Mutating a minibinder against a bacterial Mrr domain protein

The target is a bacterial restriction endonuclease type IV Mrr domain-containing protein.

Target sequence: MIRSLGWDGLRALWDNIENRSTPGWDPGQAFEYLVIRAFQLDGARVKWPYTVRLFDEVVEQIDGAVHCAGLSCLVESKDFADKAVDINPIAKLRNQLLRRPVGTVGLLFSRTGFTNAAVNLSCFSLPQAILLWNGDEIRYALEQERICELLTLKYCGAVEYGVSNYNVILRGI

Starting minibinder sequence: SKADEIATDMLSIIFADASSPADLDRLARGLDDFADYGFLDIYDAFDDILRRSPNPGYRRVADAQ

Predicted complex (target, then binder):
Amino acid sequence: MIRSLGWDGLRALWDNIENRSTPGWDPGQAFEYLVIRAFQLDGARVKWPYTVRLFDEVVEQIDGAVHCAGLSCLVESKDFADKAVDINPIAKLRNQLLRRPVGTVGLLFSRTGFTNAAVNLSCFSLPQAILLWNGDEIRYALEQERICELLTLKYCGAVEYGVSNYNVILRGI
Amino acid sequence: SKADEIATDMLSIIFADASSPADLDRLARGLDDFADYGFLDIYDAFDDILRRSPNPGYRRVADAQ
Repeated sequence: MIRSLGWDGLRALWDNIENRSTPGWDPGQAFEYLVIRAFQLDGARVKWPYTVRLFDEVVEQIDGAVHCAGLSCLVESKDFADKAVDINPIAKLRNQLLRRPVGTVGLLFSRTGFTNAAVNLSCFSLPQAILLWNGDEIRYALEQERICELLTLKYCGAVEYGVSNYNVILRGI
Repeated sequence: SKADEIATDMLSIIFADASSPADLDRLARGLDDFADYGFLDIYDAFDDILRRSPNPGYRRVADAQ
């Protein structure tokens, strides 16, 4: 990647994203980069962005993929100005996961959070988990600098409780 | 959103594993609505959910589409 922000740079970028002012970036692109770069800084193998071809035709454009903590994930980021992510991005990501090995996990990041319908569909994701991250969790991940460990915590929440949005922010830390 | 409204109704039926004739009709209409509104990713997701269900009524709804 031609950009190489460190953790302090990502926290500053997140402030700009929250303030809706990212000069030098297409707005959605800054958020996508921030999420993928946070994984990369924490040691994940990443790919961002990329296309999938079948018989020489582009059949998918994927925001990113990350591999860490024994998990392989497709990543989707939605940076809406003032609305929660609704059910449509969940459905799209679910459909993409159906063309991946069974253990593949979907990650969806939203600064503005998710509607109840989006959360409900993501909890009914068979056969692969979809894990939802809100803006507070993104900031927490940038502060902890351990997003791969937080991914494991959220995945454990999905296994143990069947929830897609297990909150990774630990009380009492 | 309109997609969320349709989906919420369908998911309430699916989570309850409800399968009265009225419930199955509402599922079928939900799929038709997704198609009519052009919510094709959502249609595909719900079609897959219904086809994978152990509930034979749900599979019949998906097959009838």

All structures and binding outcomes here are computed predictions, not measurements.

Round 1. The first parent, or best design so far, is the starting sequence. D4M replaces binder Asp4 in helix 1, which hydrogen bonds to target Thr115 and the backbone of Ile87, and lies against Thr115, Ala117 and the similarly charged Asp86. Would you expect a gain or a loss for binding? Result: A large predicted loss, so the parent stays. The variant cannot be placed reliably on the target. Methionine removes the charge but cannot supply aspartate's hydrogen bonds, which probably matter more than any repulsion.

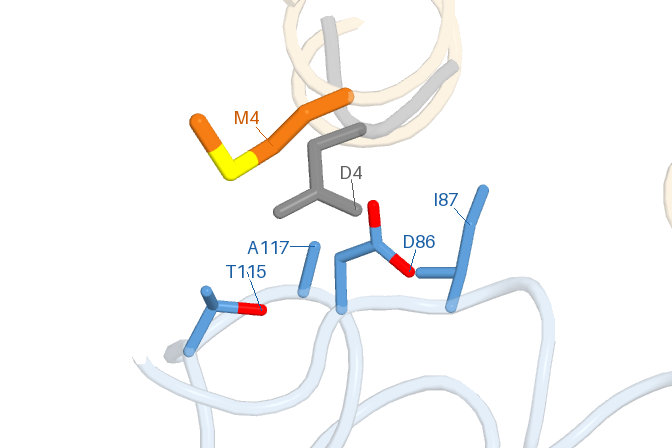
D4M beside target Asp86, Ile87, Thr115 and Ala117, with the old side chain in gray, the new one in orange and target residues in blue. Only one of the repeated predictions is pictured each time, with dashes for its possible hydrogen bonds; the text counts only contacts that most of the models share.

Round 2. I42A shortens binder Ile42 in helix 3, which rests on target Ile87, Asn88 and Ala91. Is this mutation likely to harm binding? Result: No, it is predicted to help, and the variant becomes the parent. Ala42 only grazes those residues, but binder Ala3 and Phe34 now meet target Ile87, and binder Ser1 settles against target Asp86. Binder Ile14 loses target Phe124, and binder Phe46 loses target Ile87. The smaller side chain may let the binder seat itself better around Ile87.

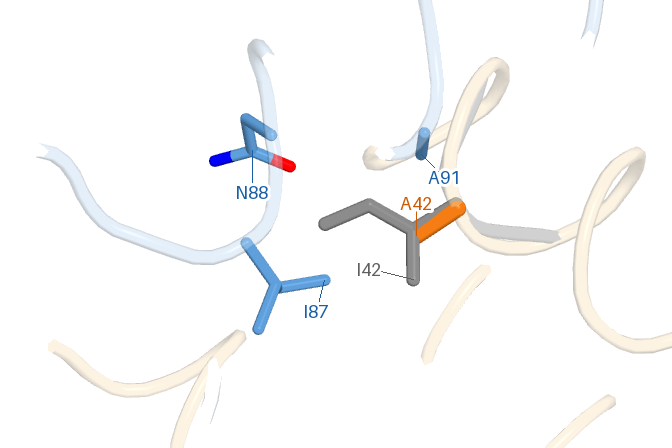
I42A beside target Ile87, Asn88 and Ala91.

Round 3. D4A removes the carboxylate of binder Asp4, which in the new parent still hydrogen bonds to target Thr115 and the Ile87 backbone. Does it weaken or strengthen predicted binding? Result: It weakens it greatly and is dropped. No dependable bound arrangement emerges. Since a small replacement fails as the longer methionine does, missing hydrogen bonds are a likelier cause than crowding.

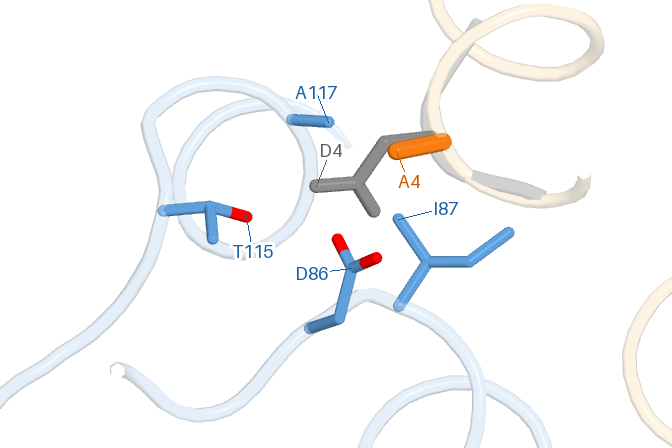
D4A with target Asp86, Ile87, Thr115 and Ala117.

Round 4. R52E reverses the charge of binder Arg52 in helix 3, which sits near the positive target Arg94. In your view, is this a gain or a loss for binding? Result: A predicted loss, so Arg52 stays. Glu52 forms no lasting contact with the target, despite its opposite charge. Binder Ile14 and Ile49 pick up target Phe124 and binder Phe15 picks up target Asn120, while binder Leu11 leaves target Leu121. That last change may contribute, but the contacts give no clear explanation.

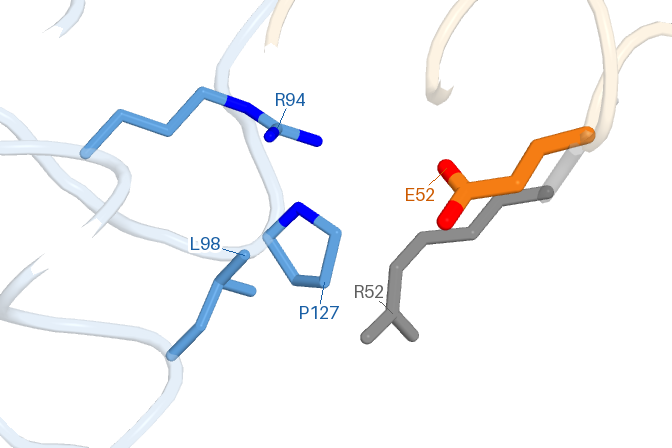
R52E with target Arg94, Leu98 and Pro127.

Round 5. D4S puts a small hydroxyl side chain in place of binder Asp4, the hydrogen bond partner of target Ile87 and Thr115. Is it likely to be harmful to binding? Result: Yes, it is predicted to be very harmful, and the parent stands. Ser4 only brushes target Asp86 and Ala117 and makes neither hydrogen bond. Binder Ser1 loses its packing against target Asp86, though binder Ile14 regains target Phe124. One short hydroxyl apparently cannot do the work of two carboxylate oxygens.

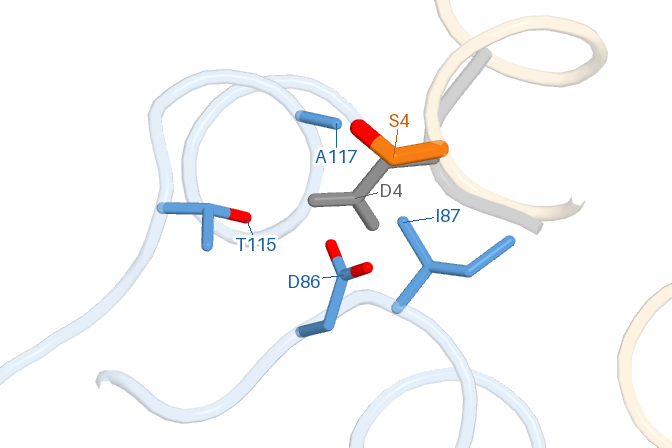
D4S with target Asp86, Ile87, Thr115 and Ala117.

Round 6. R52P exchanges binder Arg52, close to target Arg94, for an uncharged proline. Does modelled binding weaken or strengthen? Result: It weakens sharply, and the mutation is discarded. The model finds no convincing placement for the binder. Proline lacks the backbone NH used in helical hydrogen bonding, so it may distort helix 3 as well as removing whatever arginine contributes.

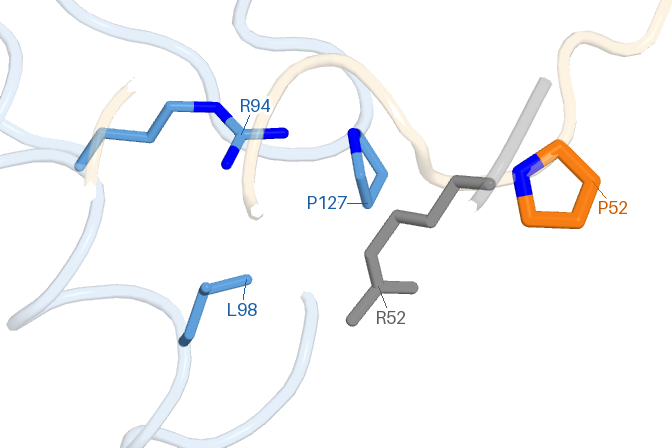
R52P laid onto the parent's pose, with target Arg94, Leu98 and Pro127.

Round 7. A42Y adds an aromatic ring at binder Ala42, which lightly touches target Ile87, Asn88 and Ala91. Would you call this a gain or a loss for binding? Result: A large predicted loss, so Ala42 remains. The binder's position on the target becomes uncertain. Alanine does better here than isoleucine, and tyrosine does far worse than alanine, which suggests there is little room.

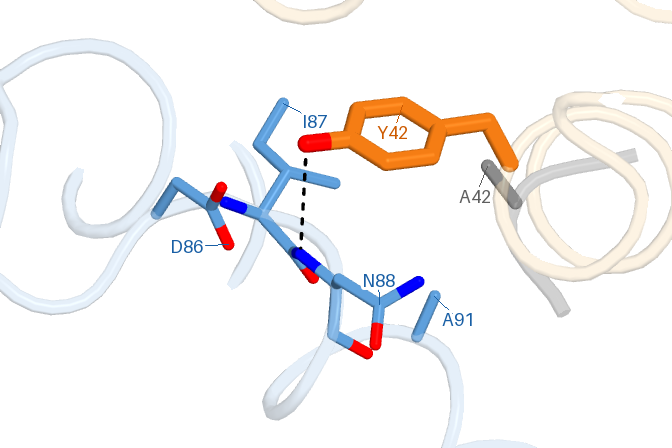
A42Y with target Asp86, Ile87, Asn88 and Ala91.

Round 8. A7L enlarges binder Ala7 in helix 1, which lies against target Ile87. Is it likely to hurt binding? Result: Yes, the predicted harm is large, and the parent is kept. Leu7 reaches both Ile87 and Leu121 on the target, but binder Leu11 and Phe46 lose Leu121. Binder Ile14 gains target Phe124, and binder Ala45 gains a backbone hydrogen bond with target Asn95. Leucine seems to win its extra contact by displacing neighbours that fit better.

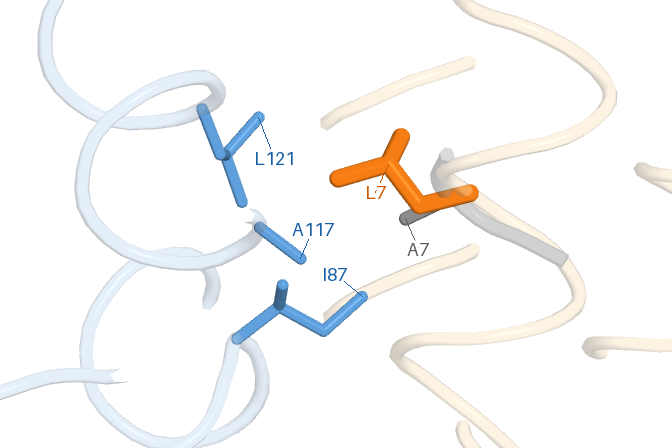
A7L with target Ile87, Ala117 and Leu121.

Round 9. L11V trims binder Leu11 in helix 1, which contacts target Asn120, Leu121 and Phe124. Does this weaken or strengthen binding in the model? Result: Predicted binding weakens, so Leu11 stays. Val11 keeps Asn120 and Phe124 but misses Leu121. Its shorter reach is the likely cause, perhaps with valine's lower preference for helices.

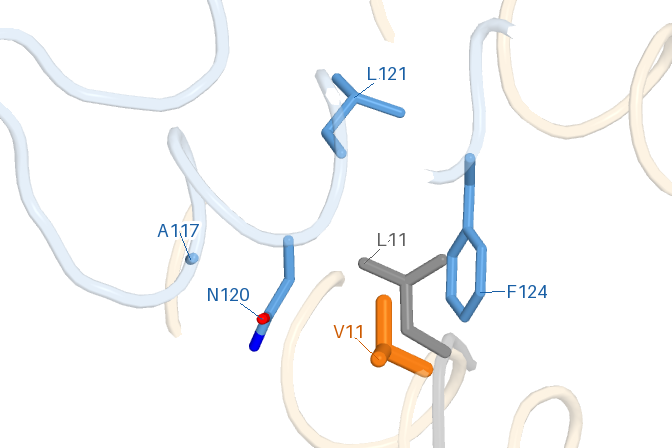
L11V with target Ala117, Asn120, Leu121 and Phe124.

Round 10. D4T offers a hydroxyl and a methyl group where binder Asp4 hydrogen bonds to target Ile87 and Thr115. Is that a gain or a loss for binding, in your view? Result: A large computed loss, and the mutation is dropped. Thr4 merely skims target Asp86, Ile87 and Ala117. Binder Ser1 and Phe34 lose their packing against target Asp86 and Ile87 respectively, while binder Ile14 gains target Phe124. Like the other replacements, threonine probably cannot reproduce aspartate's pair of hydrogen bonds.

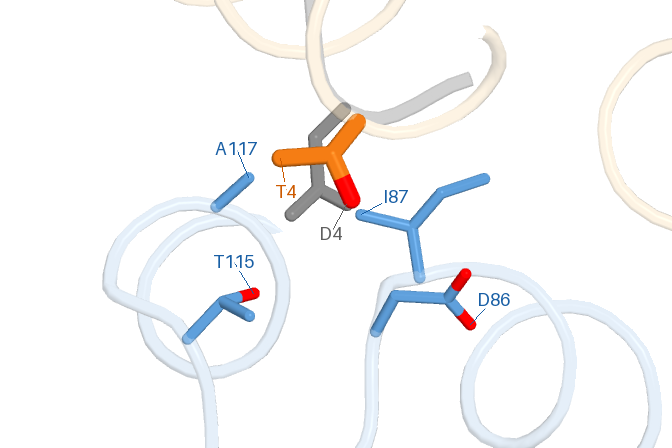
D4T with target Asp86, Ile87, Thr115 and Ala117.

Round 11. A45F places a ring at binder Ala45 in helix 3, which touches target Ala91 and has a backbone hydrogen bond with target Arg94. Is it likely to be harmful to binding? Result: No, it is predicted to be beneficial, and I42A/A45F becomes the parent. Phe45 spans target Ala91, Arg94, Leu121, Phe124 and Ser125. Binder Ile14 and Ile49 gain target Phe124 and binder Phe15 gains target Asn120, although the backbone hydrogen bond between binder Asp41 and target Asn95 goes. The ring appears to fill a space between two target helices that alanine leaves empty.

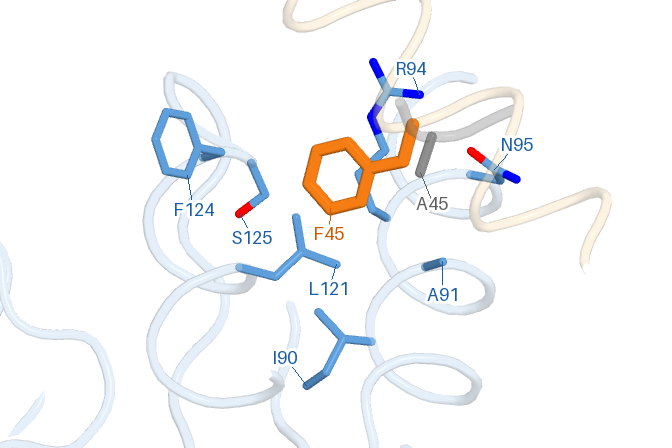
A45F with target Ile90, Ala91, Arg94, Asn95, Leu121, Phe124 and Ser125.

Round 12. F46E substitutes glutamate for binder Phe46 in helix 3, which leans on target Leu121. Does predicted binding weaken or strengthen? Result: It weakens greatly, so Phe46 is retained. Modelling yields no trustworthy complex. A charge is probably costly against this hydrophobic surface, and losing the ring may also unsettle the binder's own core.

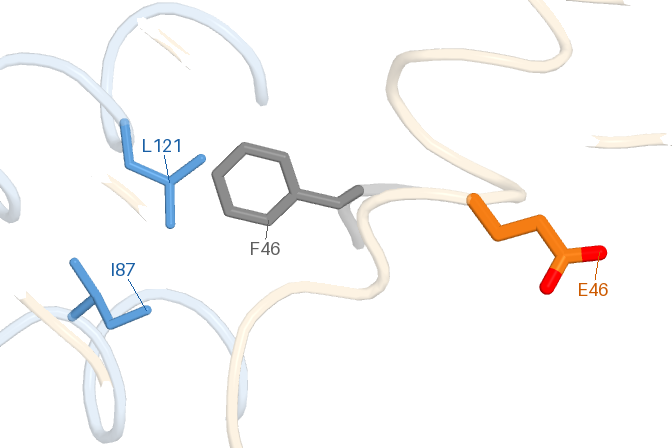
F46E laid onto the parent's pose, with target Ile87 and Leu121.

Round 13. F15R puts arginine at binder Phe15 in helix 1, which contacts target Asn120 and Phe124. Would you expect a gain or a loss for binding? Result: A predicted gain, making F15R/I42A/A45F the parent. Arg15 keeps Phe124 and gives up Asn120, so the contacts alone do not explain the improvement. Arginine may suit this spot because it can lie against an aromatic ring while its charge stays in water.

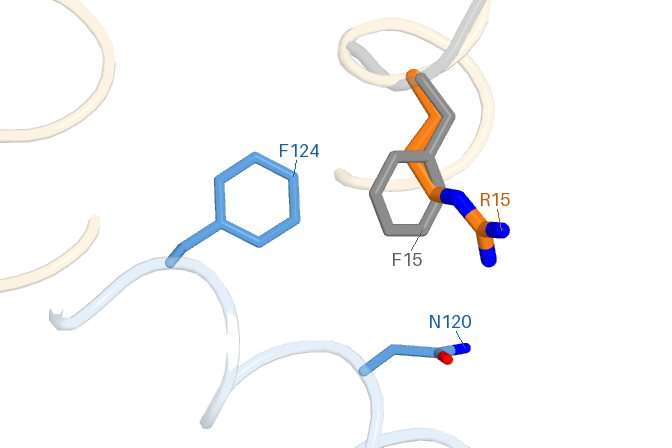
F15R with target Asn120 and Phe124.

Round 14. A7L is now made in this newer parent, where binder Ala7 still touches target Ile87. Is it likely to harm binding in this setting? Result: Yes, severe harm is predicted, and Ala7 stays. Leu7 contacts target Ile87, Ala117 and Leu121, but binder Leu11 and Phe46 again lose Leu121, and binder Arg15 loses target Phe124. The repeated pattern supports the idea that leucine crowds out its neighbours.

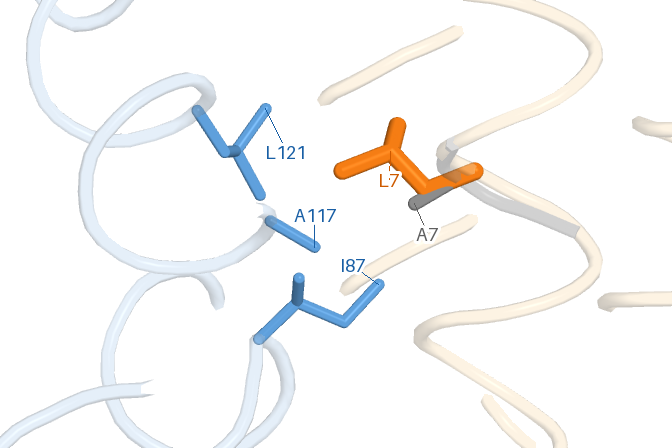
A7L with target Ile87, Ala117 and Leu121.

Round 15. T8N changes binder Thr8 in helix 1, which has only a glancing contact with target Ala117. Does it weaken or strengthen binding? Result: Neither; predicted binding is about steady, and the parent keeps Thr8. Asn8 touches Ala117 just as lightly, so this position probably contributes little with either polar residue.

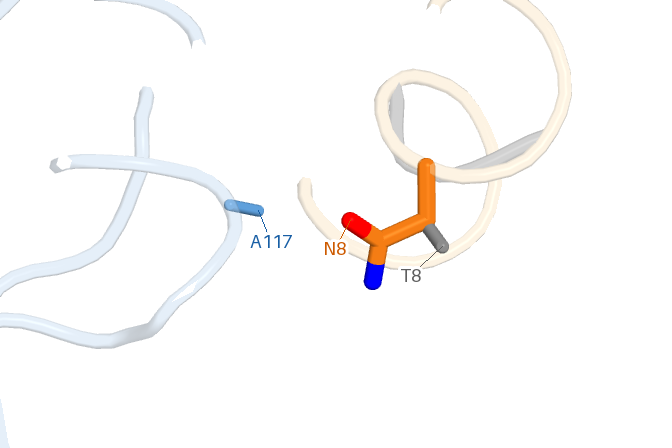
T8N beside target Ala117.

Round 16. F45M swaps a flexible chain for the ring of binder Phe45, which meets target Ala91, Arg94, Leu121, Phe124 and Ser125. Would you judge it a gain or a loss for binding? Result: Neither; the prediction is a wash, and Phe45 is kept. Met45 holds all those contacts except Phe124. This suggests that hydrophobic bulk matters more here than aromatic character.

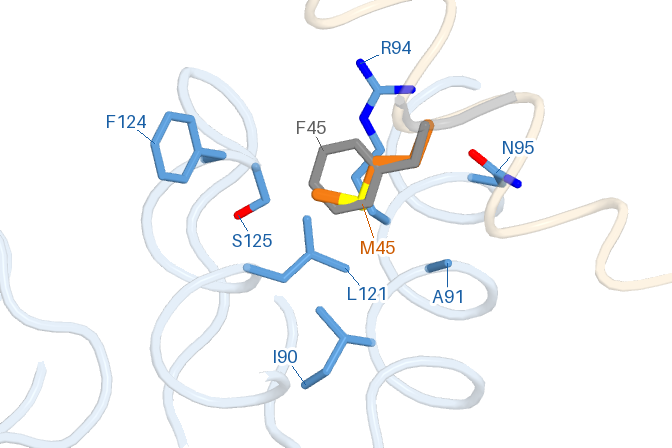
F45M with target Ile90, Ala91, Arg94, Asn95, Leu121, Phe124 and Ser125.

Round 17. D41E lengthens binder Asp41 in helix 3, which in this parent rests on target Ala91 and Lys92 and has hydrogen bonds with target Asn95, one involving backbone. Is it likely to be harmful to binding? Result: No, it is predicted to be neutral, and it is not carried forward. Glu41 lies against all three residues without those hydrogen bonds, and binder Arg15 loses target Phe124. Keeping the charge and the packing may be enough to offset these losses.

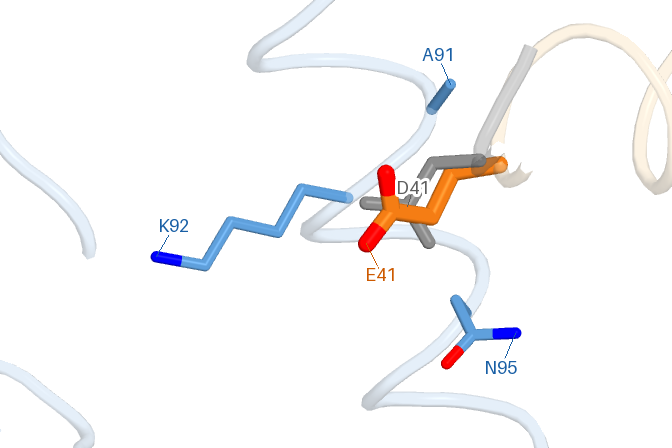
D41E with target Ala91, Lys92 and Asn95.

Round 18. F39L alters binder Phe39, a loop residue that just brushes target Asn88. Does it weaken or strengthen binding? Result: Neither; modelled binding holds roughly level, and the parent is unchanged. Leu39 makes the same faint contact, so the ring seems to add little to the interface.

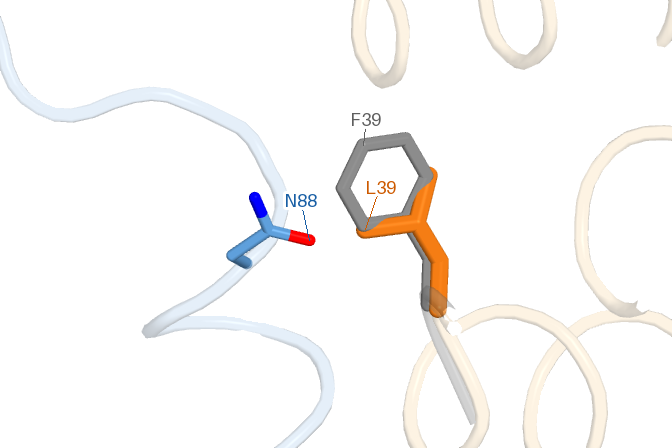
F39L beside target Asn88.

The best design overall is F15R/I42A/A45F. It is predicted to bind far better than the starting design, and its interface is modelled with confidence.

Final sequence: SKADEIATDMLSIIRADASSPADLDRLARGLDDFADYGFLDAYDFFDDILRRSPNPGYRRVADAQ

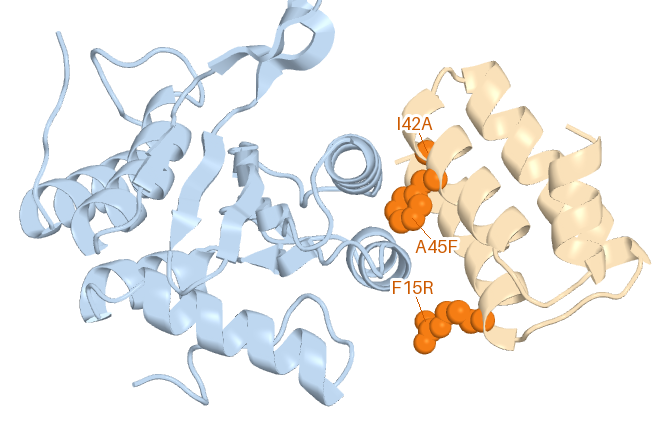
The whole final complex, with the target in pale blue, the binder in pale orange and the side chains that differ from the start as orange spheres.

The predictions favor a binder that covers target Ile87, Ala91, Leu121 and Phe124 and has a polar anchor beside them. That anchor is binder Asp4, which hydrogen bonds to target Thr115 and the Ile87 backbone and is preferred to methionine, alanine, serine or threonine despite the nearby target Asp86. Binder position 45 calls for a large hydrophobic side chain, either phenylalanine or methionine, while binder Leu11 and Phe46 are best left against target Leu121. Alanine is favored at binder positions 7 and 42, and arginine over phenylalanine at 15. Binder positions 8, 39 and 41 tolerate the conservative mutations tried.

The same predictions argue against adding bulk at binder positions 7 or 42, shortening Leu11, putting an acid at 46, or replacing Arg52 with glutamate or proline. On this target, a nearby like charge is not by itself a reason to mutate a residue.